# Editing a nanobody against a phosphatase-like domain protein

The target was the beta-lactamase hydrolase-like protein phosphatase-like domain-containing protein from Pseudomonadota.

Target sequence: MDIKKIDNTLSVSAQIRAEDIPALKDQGFRGIICNRPDGESADQPAFKTMETAATTAGLEIRYVPIINGQVRDEDIALFDHSLRDLPGPILAYCRSGTRSAMLWSLSQARCRPLHEILAATKAAGYDMSGIARQIANHASTDKKDAKIIS

Starting nanobody, numbered sequentially along the chain: QVQLVESGGGVVQPGRSLRLSCAASGFIDDFDTVGWYRQAPGKQRELVASIDPFGTSINYADSVKGRFTISRDNSKNTMYLQMNSLKPEDTAVYYCARWDFGLIKPDEKYDYWGQGTQVTVSS

All structures and binding outcomes here were computed, and none was measured.

## 1. D29I and Y110L

The first variant combined D29I in the binder's CDR1 with Y110L in CDR3. D29 had hydrogen-bonded to target N68. Y110 had rested against target R95 and S96, with a backbone hydrogen bond to R95.

Computationally, the binder carrying these edits bound less well than the starting sequence, which remained the working design. No reliable pose emerged, so the new contacts were unknown. Losing a polar partner for N68 or an aromatic face beside R95 could have hurt, but the edits were not tested separately.

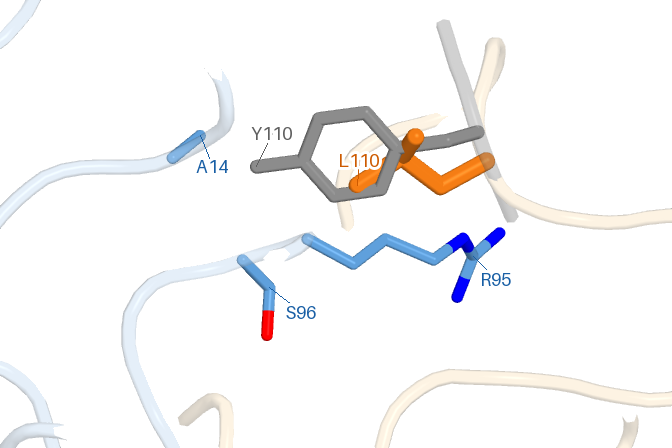
Binder edit Y110L near target A14, R95 and S96, with the old side chain in gray, the new one in orange and target residues in blue. In every panel, a dashed line is a polar contact in that particular model; the discussion ignores those that don't recur across predictions.

## 2. D30R

D30R reversed a charge in the binder's CDR1, where the aspartate had made no consistent contact with the target.

The variant was predicted to bind about as strongly as the working design, and the edit was not kept. R30 reached target G69. A glycine offers little surface and no charged side chain, so this contact probably added little.

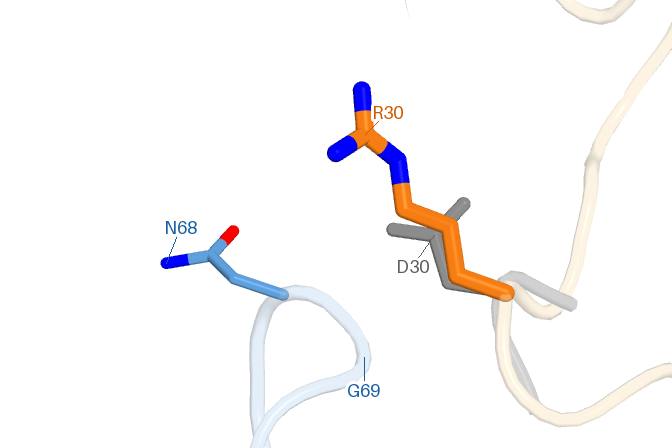
Binder edit D30R near target N68 and G69, with the old binder laid onto the new pose.

## 3. L103M and I104D

L103M and I104D changed neighboring CDR3 residues. L103 had leaned on target Y126. I104 had lain against target K122, G125, Y126 and D127, its backbone hydrogen-bonded to that of G125.

The computed verdict on the pair was reduced binding, and the working design stayed as it was. The variant could not be placed confidently on the target. An aspartate would be costly to strip of water where isoleucine had fitted, which may explain the loss, although the more flexible methionine could also have contributed.

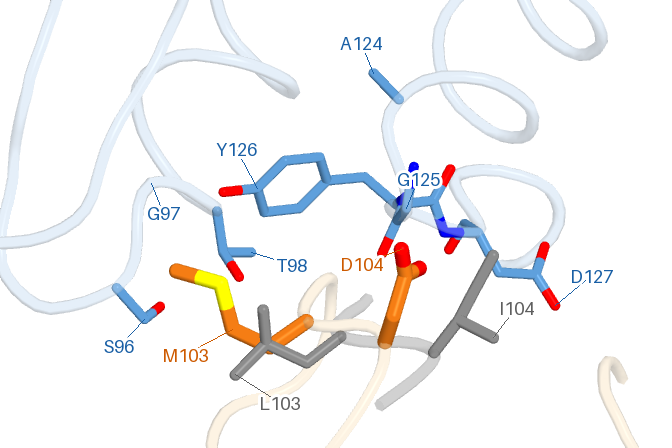
Binder edits I104D and L103M near target S96, G125, Y126 and D127, with the variant laid onto the earlier design's pose.

## 4. K105P and D111T

K105P and D111T replaced two charged CDR3 residues, neither of which had been in regular contact with the target.

This variant looked like an improvement in the predictions and became the working design. P105 and T111 also made no lasting contact, but binder Y112 now settled against target R95. The effect was presumably indirect: proline restricts the backbone and might have steadied the loop. Neither edit could be credited alone.

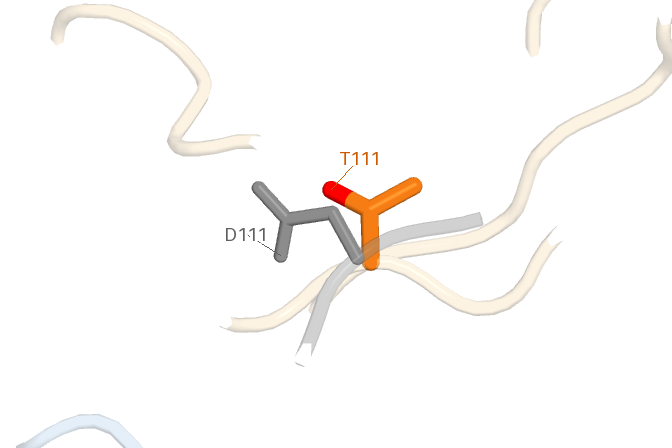
Binder edit D111T, with no target residue close enough to be drawn.

## 5. L103Y and I104Y

L103Y and I104Y put two aromatic rings into CDR3. In the working design, L103 had touched target S96 and Y126. I104 had contacted target G125, Y126 and D127 and retained its backbone bond to G125.

Computationally, the binder carrying both tyrosines bound far less well than the working design, and it was dropped. Its pose was too uncertain to read contacts from. The rings may have been too bulky for a segment that lay close enough to pair with the target's backbone.

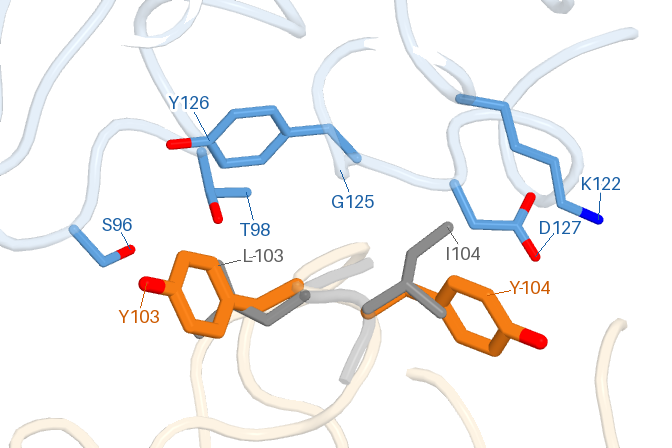
Binder edits L103Y and I104Y near target S96, K122, G125, Y126 and D127.

## 6. F101V and G102K

F101V shrank one CDR3 side chain, and G102K added a long one beside it. F101 had sat against target T98 and M128, with a backbone hydrogen bond to T98. G102 had paired backbone to backbone with target D127.

The variant was predicted to bind less strongly than the working design and was set aside. V101 lost steady contact, while K102 kept the D127 bond and reached target T98, M102 and M128. Binder D100 gained a hydrogen bond to target T98 but lost its R95 salt bridge and its packing against S96. A charged lysine was probably a poor substitute for a ring on this largely nonpolar patch.

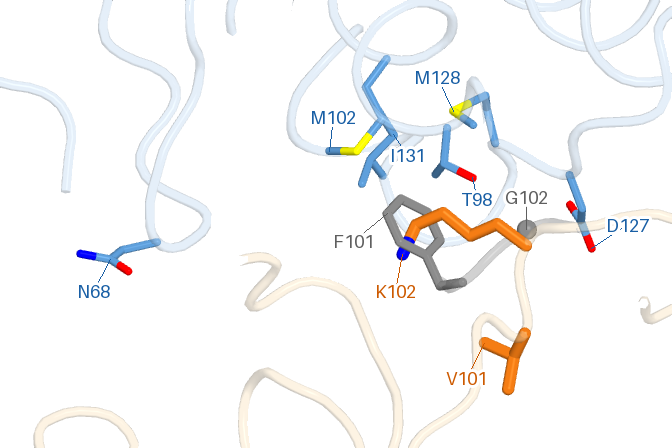
Binder edits G102K and F101V near target T98, M102, D127 and M128.

## 7. F101W and D107S

F101W enlarged the CDR3 ring that had contacted target T98 and M128. D107S, in the same loop, replaced a residue with no stable target contact.

The computed verdict was improved binding, and both edits entered the working design. W101 spread across target T98, M102, M128 and I131, though without the backbone bond to T98. Binder D100 shifted just as in variant 6, so that shift did not distinguish the two outcomes. The broad indole plausibly covered the methionines and isoleucine better, but a contribution from D107S could not be excluded.

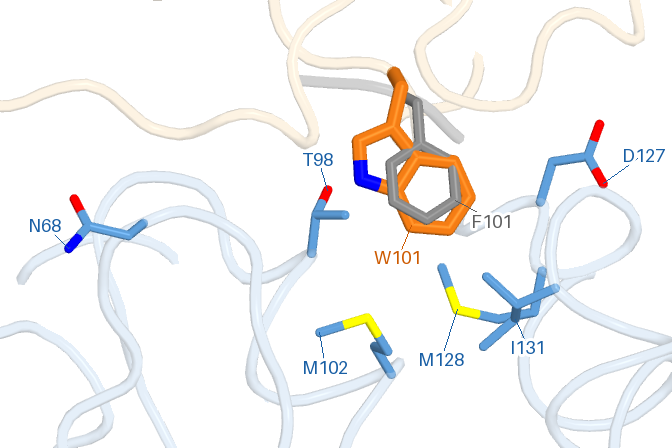
Binder edit F101W near target T98, M102, M128 and I131.

## 8. D30I and W101F

D30I replaced the CDR1 aspartate, which by now rested against target N68. W101F restored phenylalanine where tryptophan had covered target T98, M102, M128 and I131.

As modelled, this looked like a step backward, and neither edit was kept. I30 touched target G69 instead of N68. F101 regained the T98 backbone bond and contacted T98, M128 and G130, but not M102 or I131. Binder D100 reverted to its earlier contacts, and L103 lost target S96. Reduced coverage of the nonpolar patch was a plausible cause, confounded by the edit at position 30.

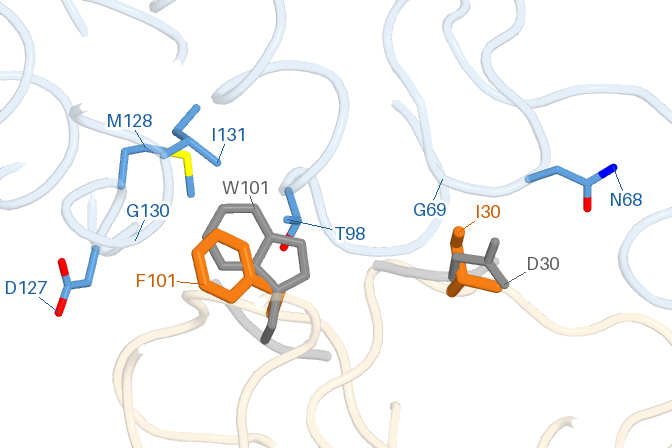
Binder edits W101F and D30I near target N68, G69, T98, M128 and G130.

## 9. D52N

D52N removed a negative charge from CDR2 with little change in shape. D52 had made no persistent contact with the target.

Computationally, the binder carrying D52N bound more favorably than the working design and replaced it. N52 only grazed target G130. Elsewhere, binder D100 recovered its salt bridge with target R95, and I104 again met target K122. A neutral amide may have been easier to accommodate at the edge of the interface than a carboxylate, or the benefit may have come through the adjustments in CDR3.

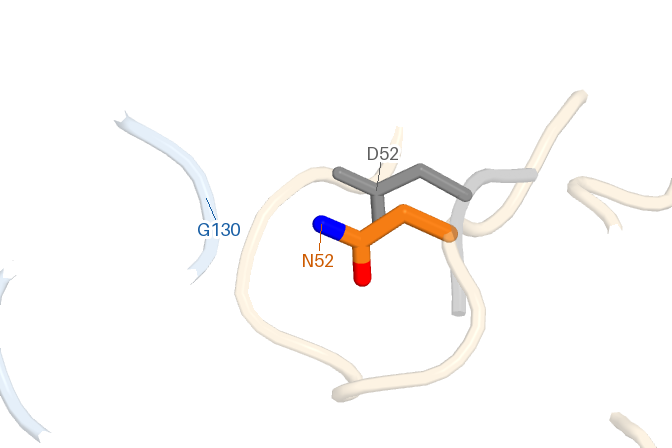
Binder edit D52N near target G130.

## 10. L103I

L103I moved the branch of this CDR3 side chain closer to the backbone. The leucine had contacted target S96 and Y126.

The variant was predicted to bind less strongly than the working design, so leucine stayed. I103 kept Y126 and gained a backbone hydrogen bond to target T98, but lost S96, while binder I104 lost target K122. Since size and hydrophobicity hardly changed, the position seemed sensitive to shape.

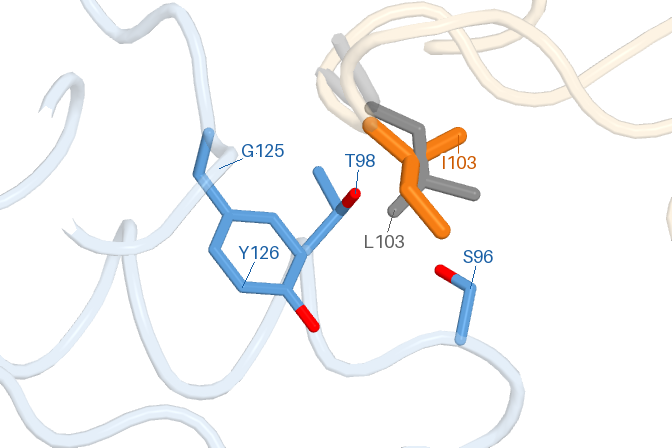
Binder edit L103I near target S96, T98, G125 and Y126.

## 11. D30R

D30R was tried again, now in a working design whose D30 lay against target N68.

The computed verdict this time was reduced binding, and the edit was discarded. R30 contacted target G69, as it had in variant 2. The aspartate now had a contact to give up, which may explain why a previously neutral edit became costly.

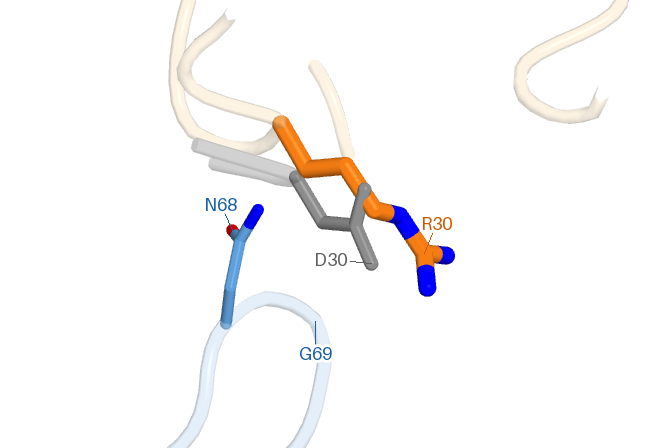
Binder edit D30R near target N68 and G69.

## 12. D32Q and L103Y

D32Q neutralized a CDR1 residue that had formed a salt bridge with target R95. L103Y enlarged the CDR3 residue beside target S96 and Y126.

In the predictions this looked like a large step backward, and the working design was retained. Q32 only brushed R95, whereas Y103 kept the leucine's partners. Binder T56 lost its hydrogen bond to the backbone of target G130, I104 lost target K122, and D100 traded its bond to target T98 for packing against S96. New backbone hydrogen bonds, from binder W101 to T98 and Y110 to R95, did not compensate. The broken salt bridge was a likely cause, although Y103 had also appeared in the large loss of variant 5.

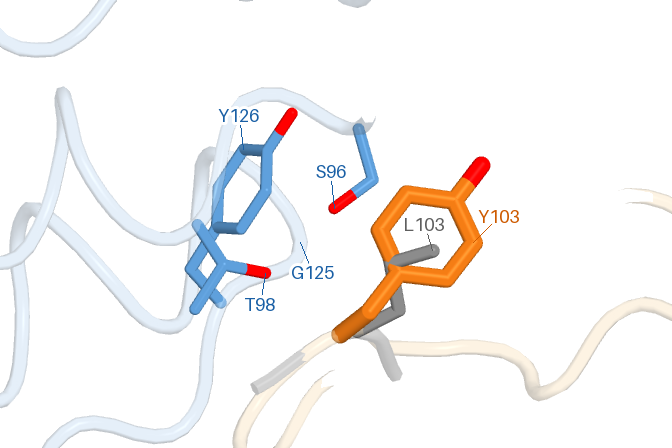
Binder edit L103Y near target S96, T98, G125 and Y126.

## 13. F31Y

F31Y added a hydroxyl to a CDR1 ring that had nestled among target I66, G69, Q70, R99 and M102.

Computationally, the binder carrying F31Y bound comparably to the working design, which kept phenylalanine. Y31 made only glancing contact with target I67, N68 and Q70. The contacts did not explain why so much packing could be lost without an evident cost.

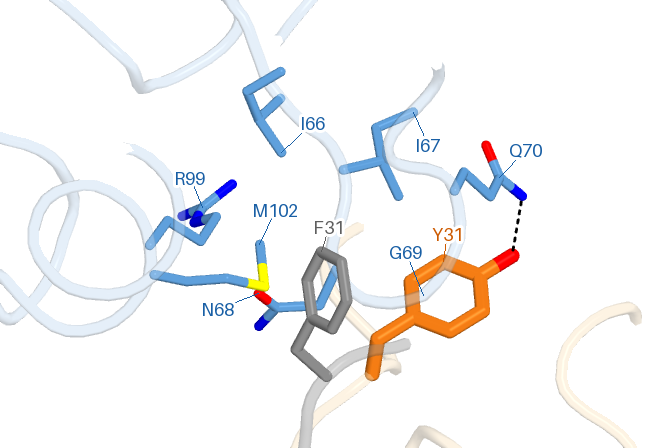
Binder edit F31Y near target I66, I67, N68, Q70, R99 and M102.

## 14. D30R and W101F

This variant combined D30R in CDR1 with W101F in CDR3. D30 had touched target N68, and W101 had covered target T98, M102, M128 and I131.

Predicted binding was weaker than for the working design, and both edits were dropped. R30 contacted N68 and G69, and F101 kept all of the tryptophan's partners, so lost contacts did not account for the result. D30R alone had already hurt this design, leaving the effect of the smaller ring unresolved.

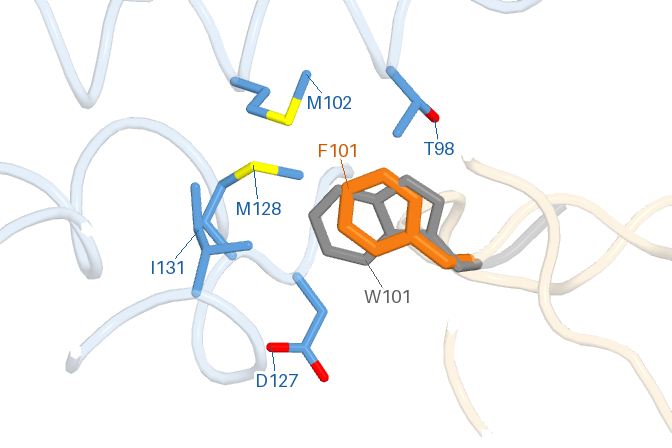
Binder edit W101F near target T98, M102, M128 and I131.

## 15. F27L and G102Y

F27L replaced a CDR1 ring that had rested on target E40. G102Y added a ring to the CDR3 residue whose backbone had paired with that of target D127.

The computed verdict was greatly reduced binding, and the variant was rejected. L27 touched target P37 and E40. Y102 kept the D127 bond and lay over target T98, M102, M128 and I131, and the pose shifted. Binder F54 lost target I131, T56 its bond to G130, and D100 its salt bridge with R95, though D100 and Y110 gained other contacts. Y102 probably competed with W101 for the same patch and displaced the binder, but F27L was not tested alone.

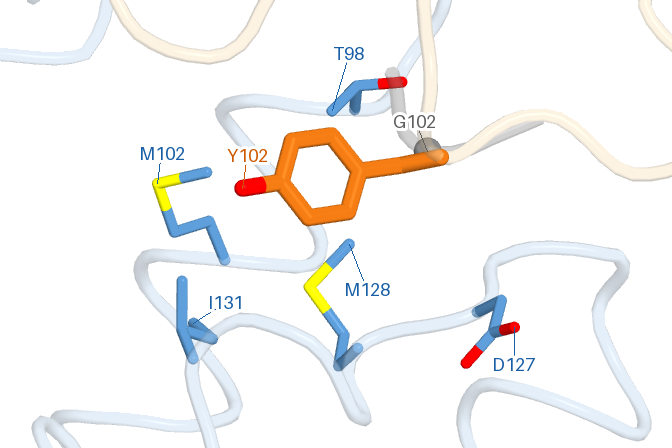
Binder edit G102Y near target T98, M102, D127, M128 and I131.

## The final design

The best design was variant 9, carrying D52N, F101W, K105P, D107S and D111T. It was predicted to bind far better than the starting nanobody, and its interface was modelled with moderate confidence.

Final sequence: QVQLVESGGGVVQPGRSLRLSCAASGFIDDFDTVGWYRQAPGKQRELVASINPFGTSINYADSVKGRFTISRDNSKNTMYLQMNSLKPEDTAVYYCARWDWGLIPPSEKYTYWGQGTQVTVSS

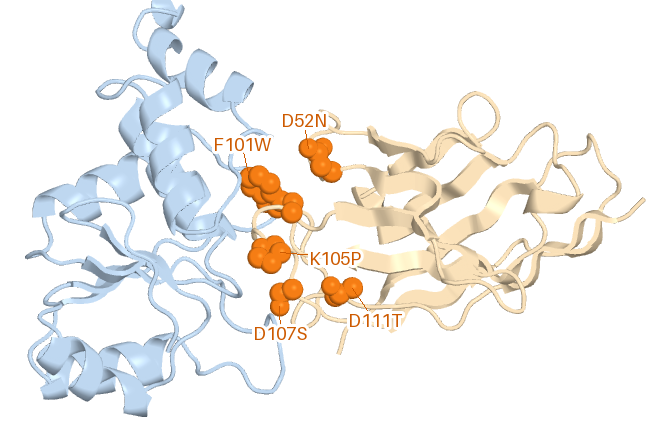
The whole final complex, with the target in pale blue, the binder in pale orange and side chains that differ from the start as orange spheres.

## What the predictions favored

CDR3 carried much of the interface. The predictions favored a large aromatic at binder position 101, over target T98, M102, M128 and I131. The best designs had tryptophan there, although that edit was never isolated. They also favored glycine at 102, leucine at 103 and isoleucine at 104, which held the loop along target G125 to D127 through backbone bonds and aliphatic packing.

Around target R95 and R99, the favored design presented acidic side chains at binder positions 29, 32 and 100, with Y110 lying against R95. Binder F27, F31 and F54 added aromatic contacts, though position 31 tolerated tyrosine, and T56 bonded to the backbone of target G130. Residues with little or no contact mattered too: the predictions preferred neutral asparagine at 52, and P105 together with T111.

The clearest edits to avoid were L103I and, in the later design, D30R, each of which weakened predicted binding alone. Paired edits also argued, less directly, against large side chains at 102, tyrosine at 103, aspartate or tyrosine at 104, and removing the acids at 29 or 32.